# Tuning a minibinder against a DUF4326 domain-containing protein

Our target is a eukaryotic DUF4326 domain-containing protein.

Target sequence: MSVCSIRKKDLNKRGIESFAEWLDRPDSVYIGRRQVYVQGTFNSKWKNPFSVKKYGREGCIQKYREMIVGSELMQDLEELRGKELGCWCFPEKCHGDVLLELLESRRM

Starting binder: DEPIDEDEFELLMDMMRFFGEEYREELREVRREARRGFRRFRRALMRLMRKIYRENPRLLERFMEEYGEEYGMDYVDFEEQ

The two are predicted to dock like this:
Amino acid sequence: MSVCSIRKKDLNKRGIESFAEWLDRPDSVYIGRRQVYVQGTFNSKWKNPFSVKKYGREGCIQKYREMIVGSELMQDLEELRGKELGCWCFPEKCHGDVLLELLESRRM
Amino acid sequence: DEPIDEDEFELLMDMMRFFGEEYREELREVRREARRGFRRFRRALMRLMRKIYRENPRLLERFMEEYGEEYGMDYVDFEEQ
Repeated sequence: MSVCSIRKKDLNKRGIESFAEWLDRPDSVYIGRRQVYVQGTFNSKWKNPFSVKKYGREGCIQKYREMIVGSELMQDLEELRGKELGCWCFPEKCHGDVLLELLESRRM
Repeated sequence: DEPIDEDEFELLMDMMRFFGEEYREELREVRREARRGFRRFRRALMRLMRKIYRENPRLLERFMEEYGEEYGMDYVDFEEQ
């Protein structure tokens, strides 16, 4: 139940050599979009389709929250419990933080 | 085979706006390859990125910062490919 950086330098500090190696771990969940620079990435169902360029950092996060709350993905949130959510923005605030917040609100 | 998505098309447009004066011919090739699918687009794009890195590394850095494209760049080996 955390967000982590999957930038190469950040993974390498953990002894993980590549995105593919990180993704192969059983508790890894990729929450980003397909990246032309990084082979093996794909459009996650958890991706944020609202760009920072168009909406600003806070704006894209708020639009993501509104989208997720009104979507069927809310039924899938429990898939993320106990997982490490891989994104490119960490430690900057991103849509991964929205997913953590929504999951925490469903605590028992 | 698989077409480029809306975000990849927007990246191409941003590159055309930013590099269009200096890399006009190369960007035309990237656009042609993009019409043929994601794998062709990626290959042509990476070829152009390596060329820009060799010729204008500061300009490439400015593009990445201005358009928020610096993510994942440390996965690219500009010297071995």

Nothing here has been measured: every structure and outcome we discuss is a computed prediction.

## Round 1

For F38H, the model expects binding to fall sharply. Binder F38, in helix 3, rests against target R34 and V36; with histidine there, the binder cannot be placed reliably. This patch probably prefers a larger, less polar ring. The starting design remains our incumbent, the best so far.

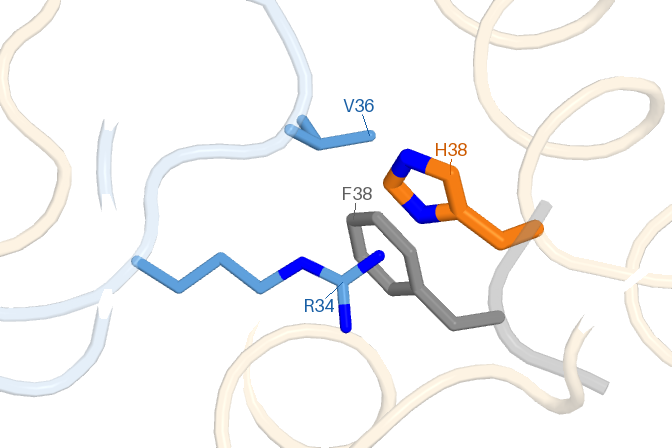
F38H beside target R34 and V36, with the old side chain gray, the new one orange and target residues blue. Dashes in these pictures mark polar contacts in a single prediction; the discussion ignores those that don't recur across predictions.

## Round 2

Under F38L/E69I, interaction is predicted to be strongly disfavoured. Leucine still reaches target R34 but misses V36, and binder L45 and M49 lose target V36 and Y37, respectively. Position 69, in helix 4, only grazes the target either way. We may suspect the missing phenyl ring again, although the substitutions are not separated.

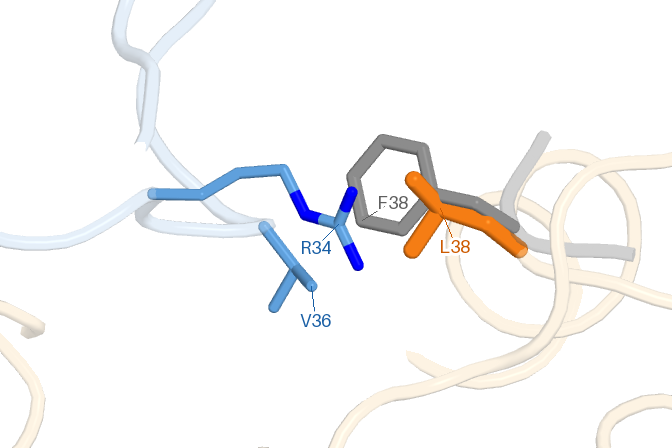
F38L beside target R34 and V36.

## Round 3

Variant D5T brings a large predicted loss of affinity. Binder D5, in the opening loop, hydrogen-bonds to target N43, and the threonine variant yields no dependable complex. Perhaps a hydroxyl cannot match the carboxylate's charge or geometry.

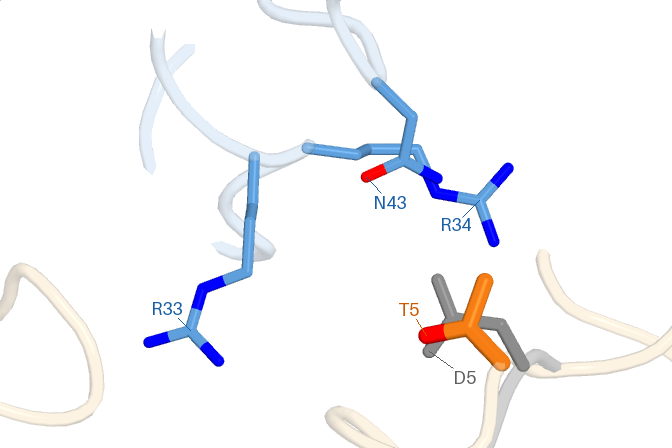
D5T with target R33, R34 and N43.

## Round 4

With M46T/D74Q, the modelled binder appears to bind far less tightly. In the incumbent, M46 of helix 3 meets target Y37, while loop residue D74 lies against target K8 and hydrogen-bonds to the backbone of K8 and K9. The variant's placement is too uncertain to tell us which contacts fail.

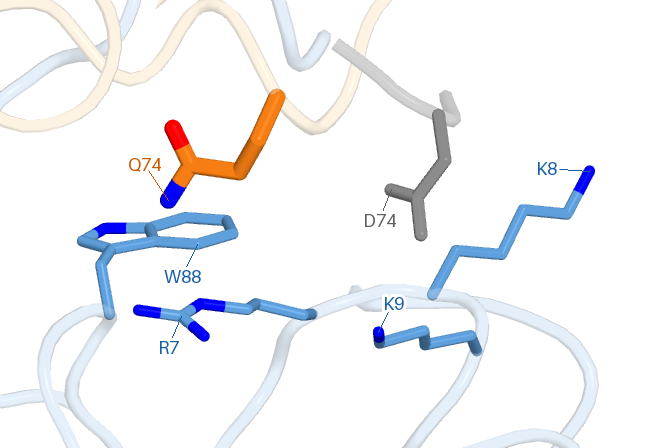
D74Q laid onto the earlier design's pose, with target R7, K8, K9 and W88.

## Round 5

The Y75N change is predicted to hurt binding. Binder Y75 reaches from its loop among target R7, K8, S18, F19, V38 and W88, hydrogen-bonding to the backbone of I6 and F19. Asparagine keeps some packing and bonds to target K8's backbone, but gives up I6, S18 and F19. It seems too small for this site.

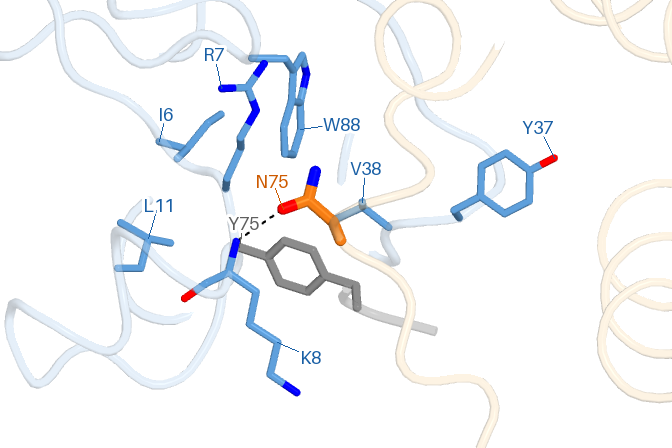
Y75N among target I6, R7, K8, V38 and W88.

## Round 6

For G72P, the model expects binding to rise. Glycine in this binder loop hardly engages the target, whereas proline sits against target R7, Q35 and W88. The backbone of binder G68 gains a hydrogen bond to target R7, although binder Y71 loses R7 and W88. Proline plausibly adds surface while stiffening the loop. This becomes our incumbent.

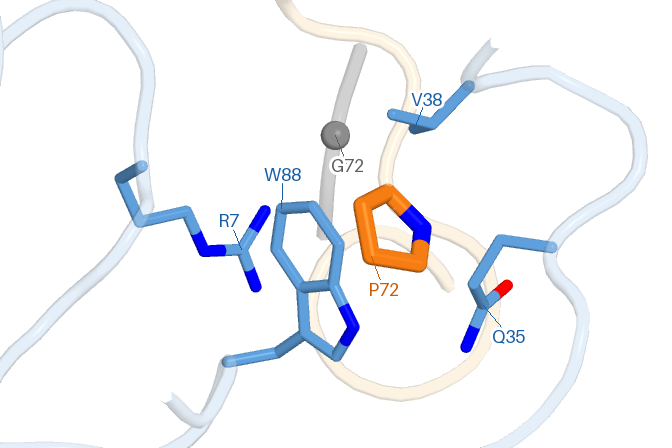
G72P with target R7, Q35, V38 and W88.

## Round 7

Under M13R/V76I, interaction is predicted to be favoured. Binder position 13, in helix 1, has no lasting target contact before or after. Loop position 76 stays against target Y37, and binder P3 gains a backbone hydrogen bond to target R34. Isoleucine may cover the tyrosine better, but we cannot credit it alone. We carry both substitutions forward.

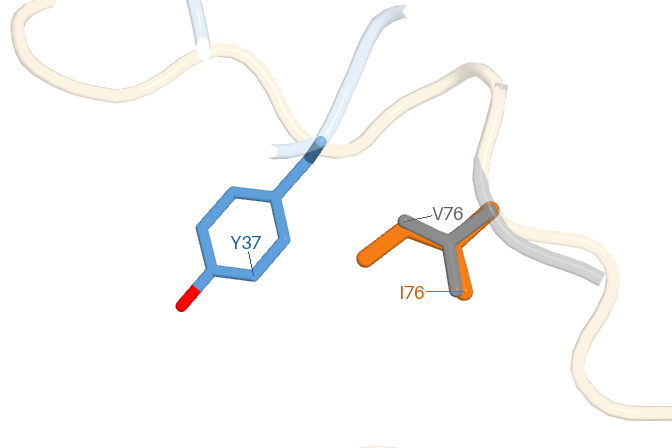
V76I beside target Y37.

## Round 8

Variant I76K gives a large predicted affinity loss. Lysine lies against target K8 instead of Y37. Binder L11 and L45 also leave that tyrosine, although binder F78 picks it up. A charged side chain apparently unsettles the nonpolar cluster around the ring.

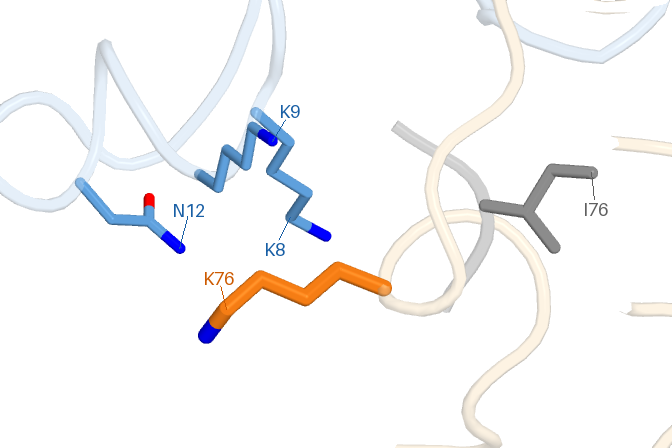
I76K with target K8, K9 and N12, the old binder laid onto the new pose.

## Round 9

With P72G/I76V, the binder is expected to hold the target much less tightly. Both positions return to their starting residues. Glycine gives up the packing against target Q35 and W88, valine finds no consistent partner, and binder G68 loses its bond to target R7. That agrees with our earlier gains, without separating them.

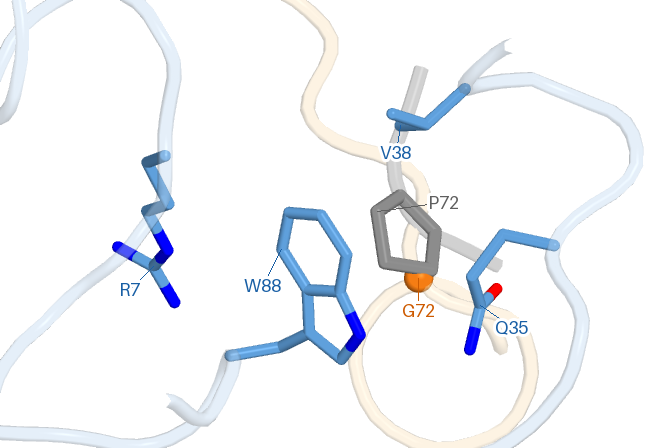
P72G with target R7, Q35, V38 and W88.

## Round 10

The D5R/L45P/E70Q change severely hurts predicted binding. Binder position 5 trades its bond to target N43 for a positive charge near R34. Position 70, in helix 4, loses its salt bridge to target R33. Proline at 45 gives up most of leucine's contact with target V36 and Y37, and may distort helix 3. Any of these could contribute.

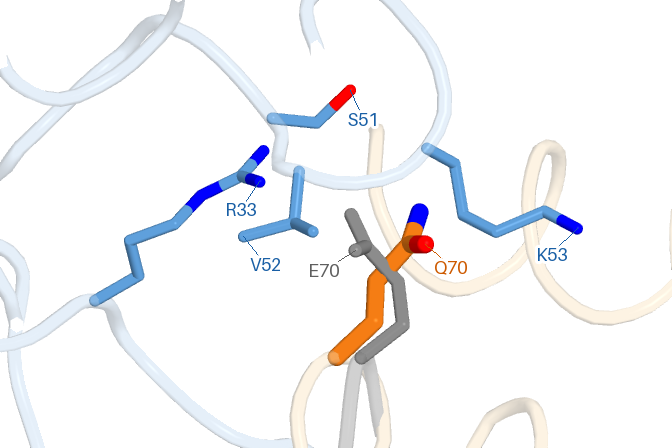
E70Q with target R33, S51, V52 and K53.

## Round 11

For E2D/I4K/M49P, the model expects binding to fall. The shorter acid at binder position 2 loses the salt bridge to target R34, which position 4 only brushes before and after. Proline at 49 still meets target Y37. Lost reach in the loop or strain in helix 3 could explain the decline.

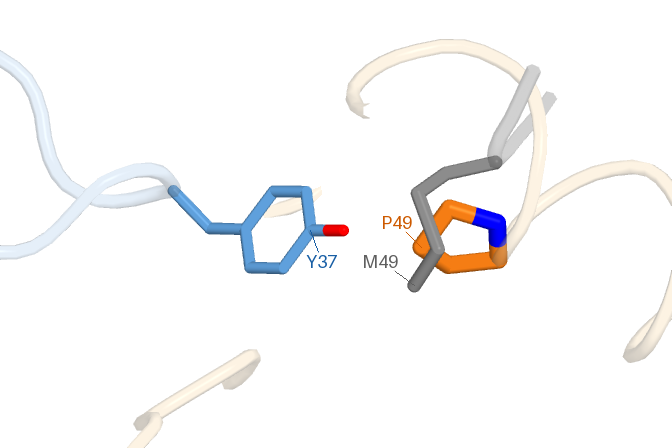
M49P beside target Y37.

## Round 12

Under M16E/L45S/M46T, the computed interaction is favoured. In helix 3, serine at 45 gives up target V36 but stays against Y37 and adds a hydrogen bond to it, while threonine at 46 largely withdraws from that ring. Binder position 16, in helix 1, still has no steady partner. Elsewhere, binder E8 gains packing with target V36, and binder E69 with target C89.

Tyrosine has a polar hydroxyl as well as a ring, so a small hydrogen-bonding neighbour may suit it, though serine's effect is not isolated. All three substitutions enter the incumbent.

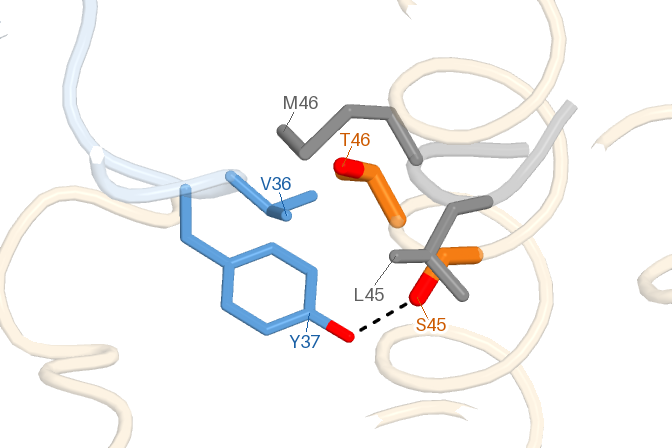
L45S/M46T beside target V36 and Y37.

## Round 13

Variant M15Y/D74Y shows a steep loss of predicted affinity. Tyrosine at 15, in helix 1, adds packing and a hydrogen bond to target Y37, but binder L11 loses that ring. Binder D74 by now forms a salt bridge with target R7; tyrosine touches R7 and W88 but lacks the charge. The added bulk seems poor compensation.

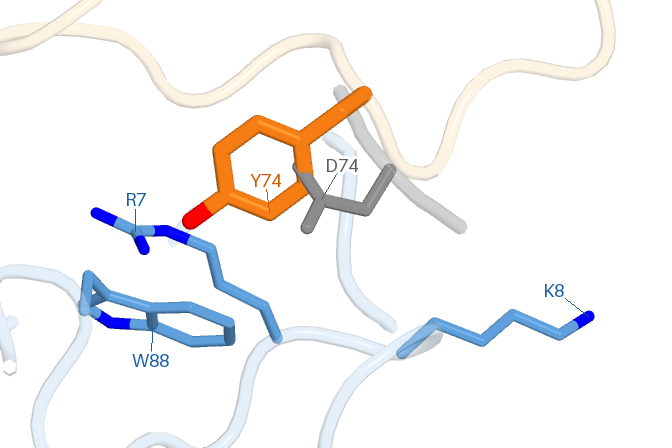
D74Y with target R7, K8 and W88.

## Round 14

With M49K/M73F, the binder appears in the model to bind far less tightly. Both binder positions, in helix 3 and the closing loop, stay against target Y37, and lysine even adds a hydrogen bond. The contacts do not explain this result; partly burying a charge is one possibility.

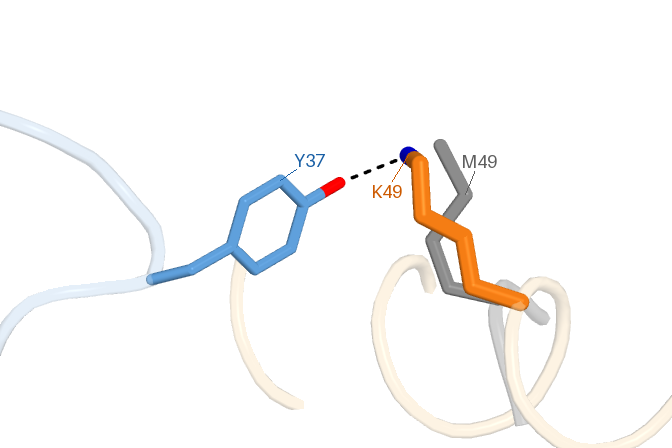
M49K beside target Y37.

## Round 15

The S45A/T46L/P72G change is expected to hurt binding badly. Alanine and leucine both contact target Y37, but serine's hydrogen bond disappears. Glycine again surrenders packing against target Q35 and W88, and binder G68 again loses target R7. The echo of round 9 suggests that proline organises this loop.

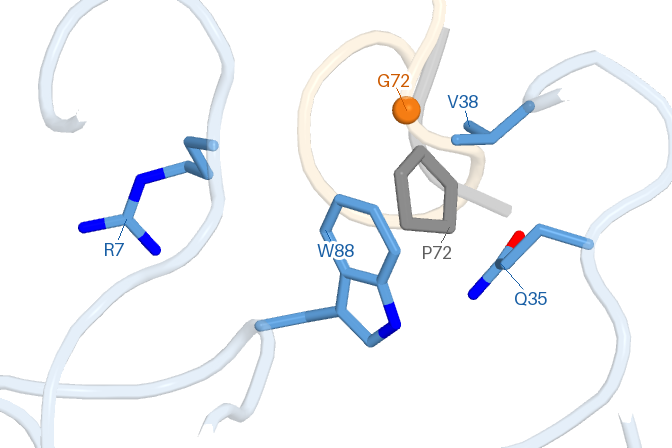
P72G with target R7, Q35, V38 and W88.

## Round 16

For E8I/E70D, the model expects binding to weaken. Binder position 8, in helix 1, keeps target V36 but loses its salt bridge to R34. Position 70 keeps its backbone bond to target Q35 but loses its bridge to R33. Aspartate is still acidic, so reach probably matters alongside charge.

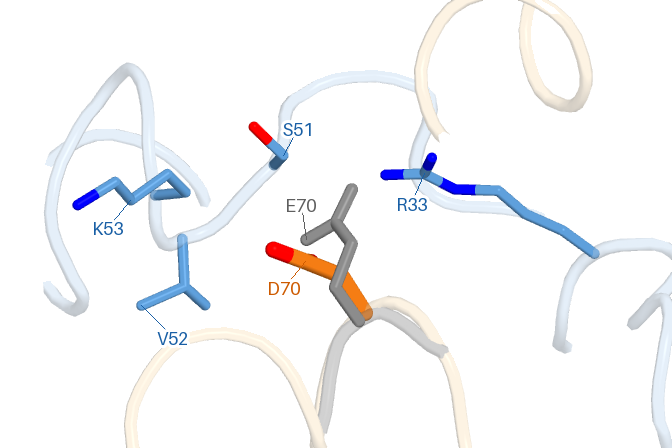
E70D with target R33, S51, V52 and K53.

## Round 17

Under D7E/E69D/D74W, interaction is strongly disfavoured in the prediction. The incumbent's D7, E69 and D74 pair with target R33, R57 and R7, respectively. The variant has no trustworthy placement, so we can only infer that resizing or removing these acids spoils the fit.

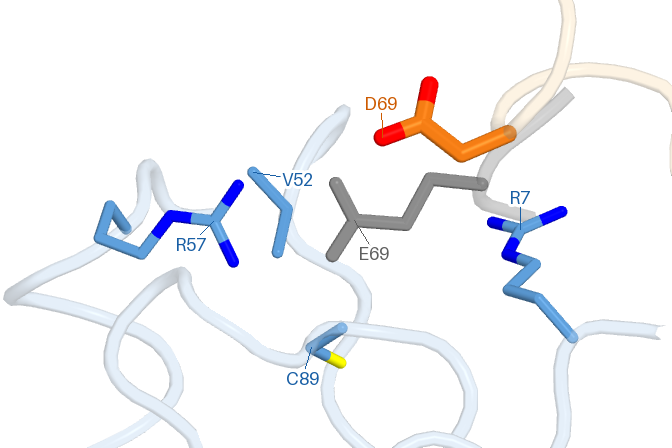
E69D laid onto the earlier design's pose, with target R7, V52, R57 and C89.

## Round 18

Variant I4P/E8K/Y75F leads to a large computed affinity loss. Binder position 4 stays marginal, while lysine at 8 abandons target R34 and V36, plausibly repelled by the arginine. Phenylalanine at 75 lacks the hydroxyl, and loses the bond to target I6's backbone along with packing against R7 and F19. Either end of the binder could be responsible.

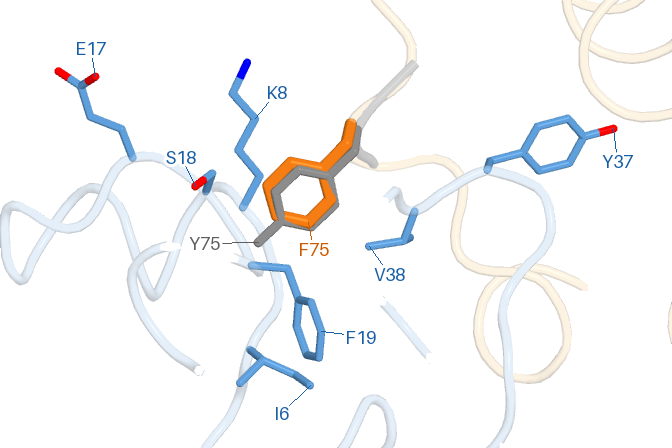
Y75F among target I6, K8, S18, F19 and V38.

## Round 19

With S45L/I76F, the binder is predicted to bind much less tightly. Both new side chains touch target Y37, and binder T46 takes over hydrogen bonding to it from serine. However, binder L11 loses target V36 and Y37, and binder F41 loses target V36. Earlier incumbents accommodate leucine at 45, so we might suspect crowding by phenylalanine, alone or together with the leucine.

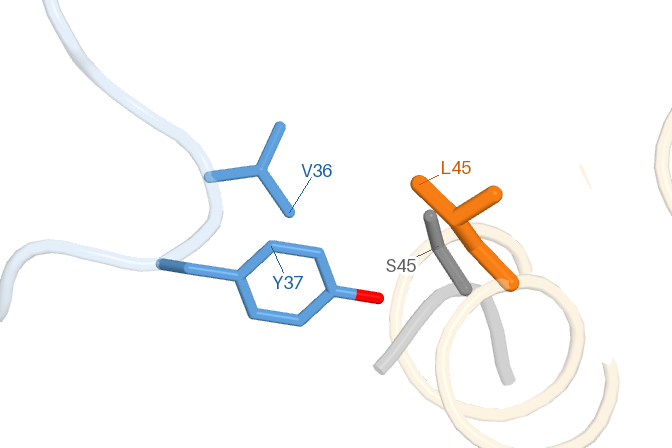
S45L beside target V36 and Y37.

## What this target wants

Our best design is the incumbent from round 12, carrying M13R/M16E/L45S/M46T/G72P/V76I. It is predicted to bind far better than the start, with a confidently modelled interface.

Final binder: DEPIDEDEFELLRDMERFFGEEYREELREVRREARRGFRRFRRASTRLMRKIYRENPRLLERFMEEYGEEYPMDYIDFEEQ

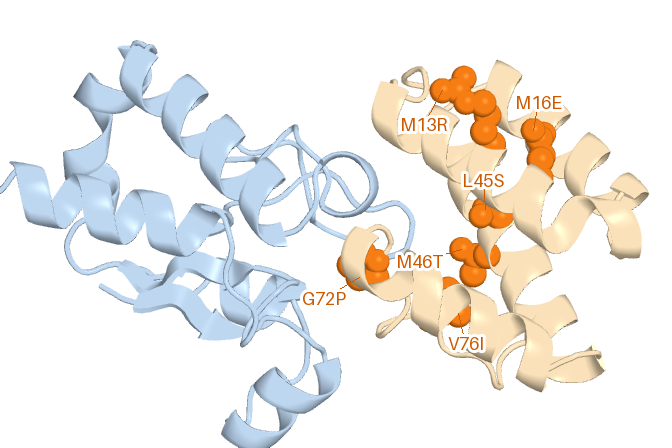
The whole final complex, with the target pale blue, the binder pale orange and side chains that differ from the start as orange spheres.

So what do the predictions favour? First, a fitted, mostly nonpolar cradle for target V36 and Y37. Binder F38 and F41 cover the valine, M49, M73 and I76 surround the tyrosine, and L11 spans the two. A small hydrogen-bonding residue at binder position 45 fits here too, although our evidence comes from combined substitutions.

Second, they favour a well-shaped loop near target R7 and W88, with proline at binder position 72 and tyrosine at 75, whose ring packs broadly and whose hydroxyl can reach the target backbone.

Third, they favour acids of suitable length facing the target's arginines: binder E2 and E8 for R34, D7 and E70 for R33, E69 for R57, and D74 for R7. Binder D5 adds its hydrogen bond to target N43.

The predictions argue against replacing binder F38, D5 or Y75, and against lysine at 76. Less directly, they warn against shortening or reversing the acids, putting proline in helix 3, and crowding target Y37 with more aromatic rings.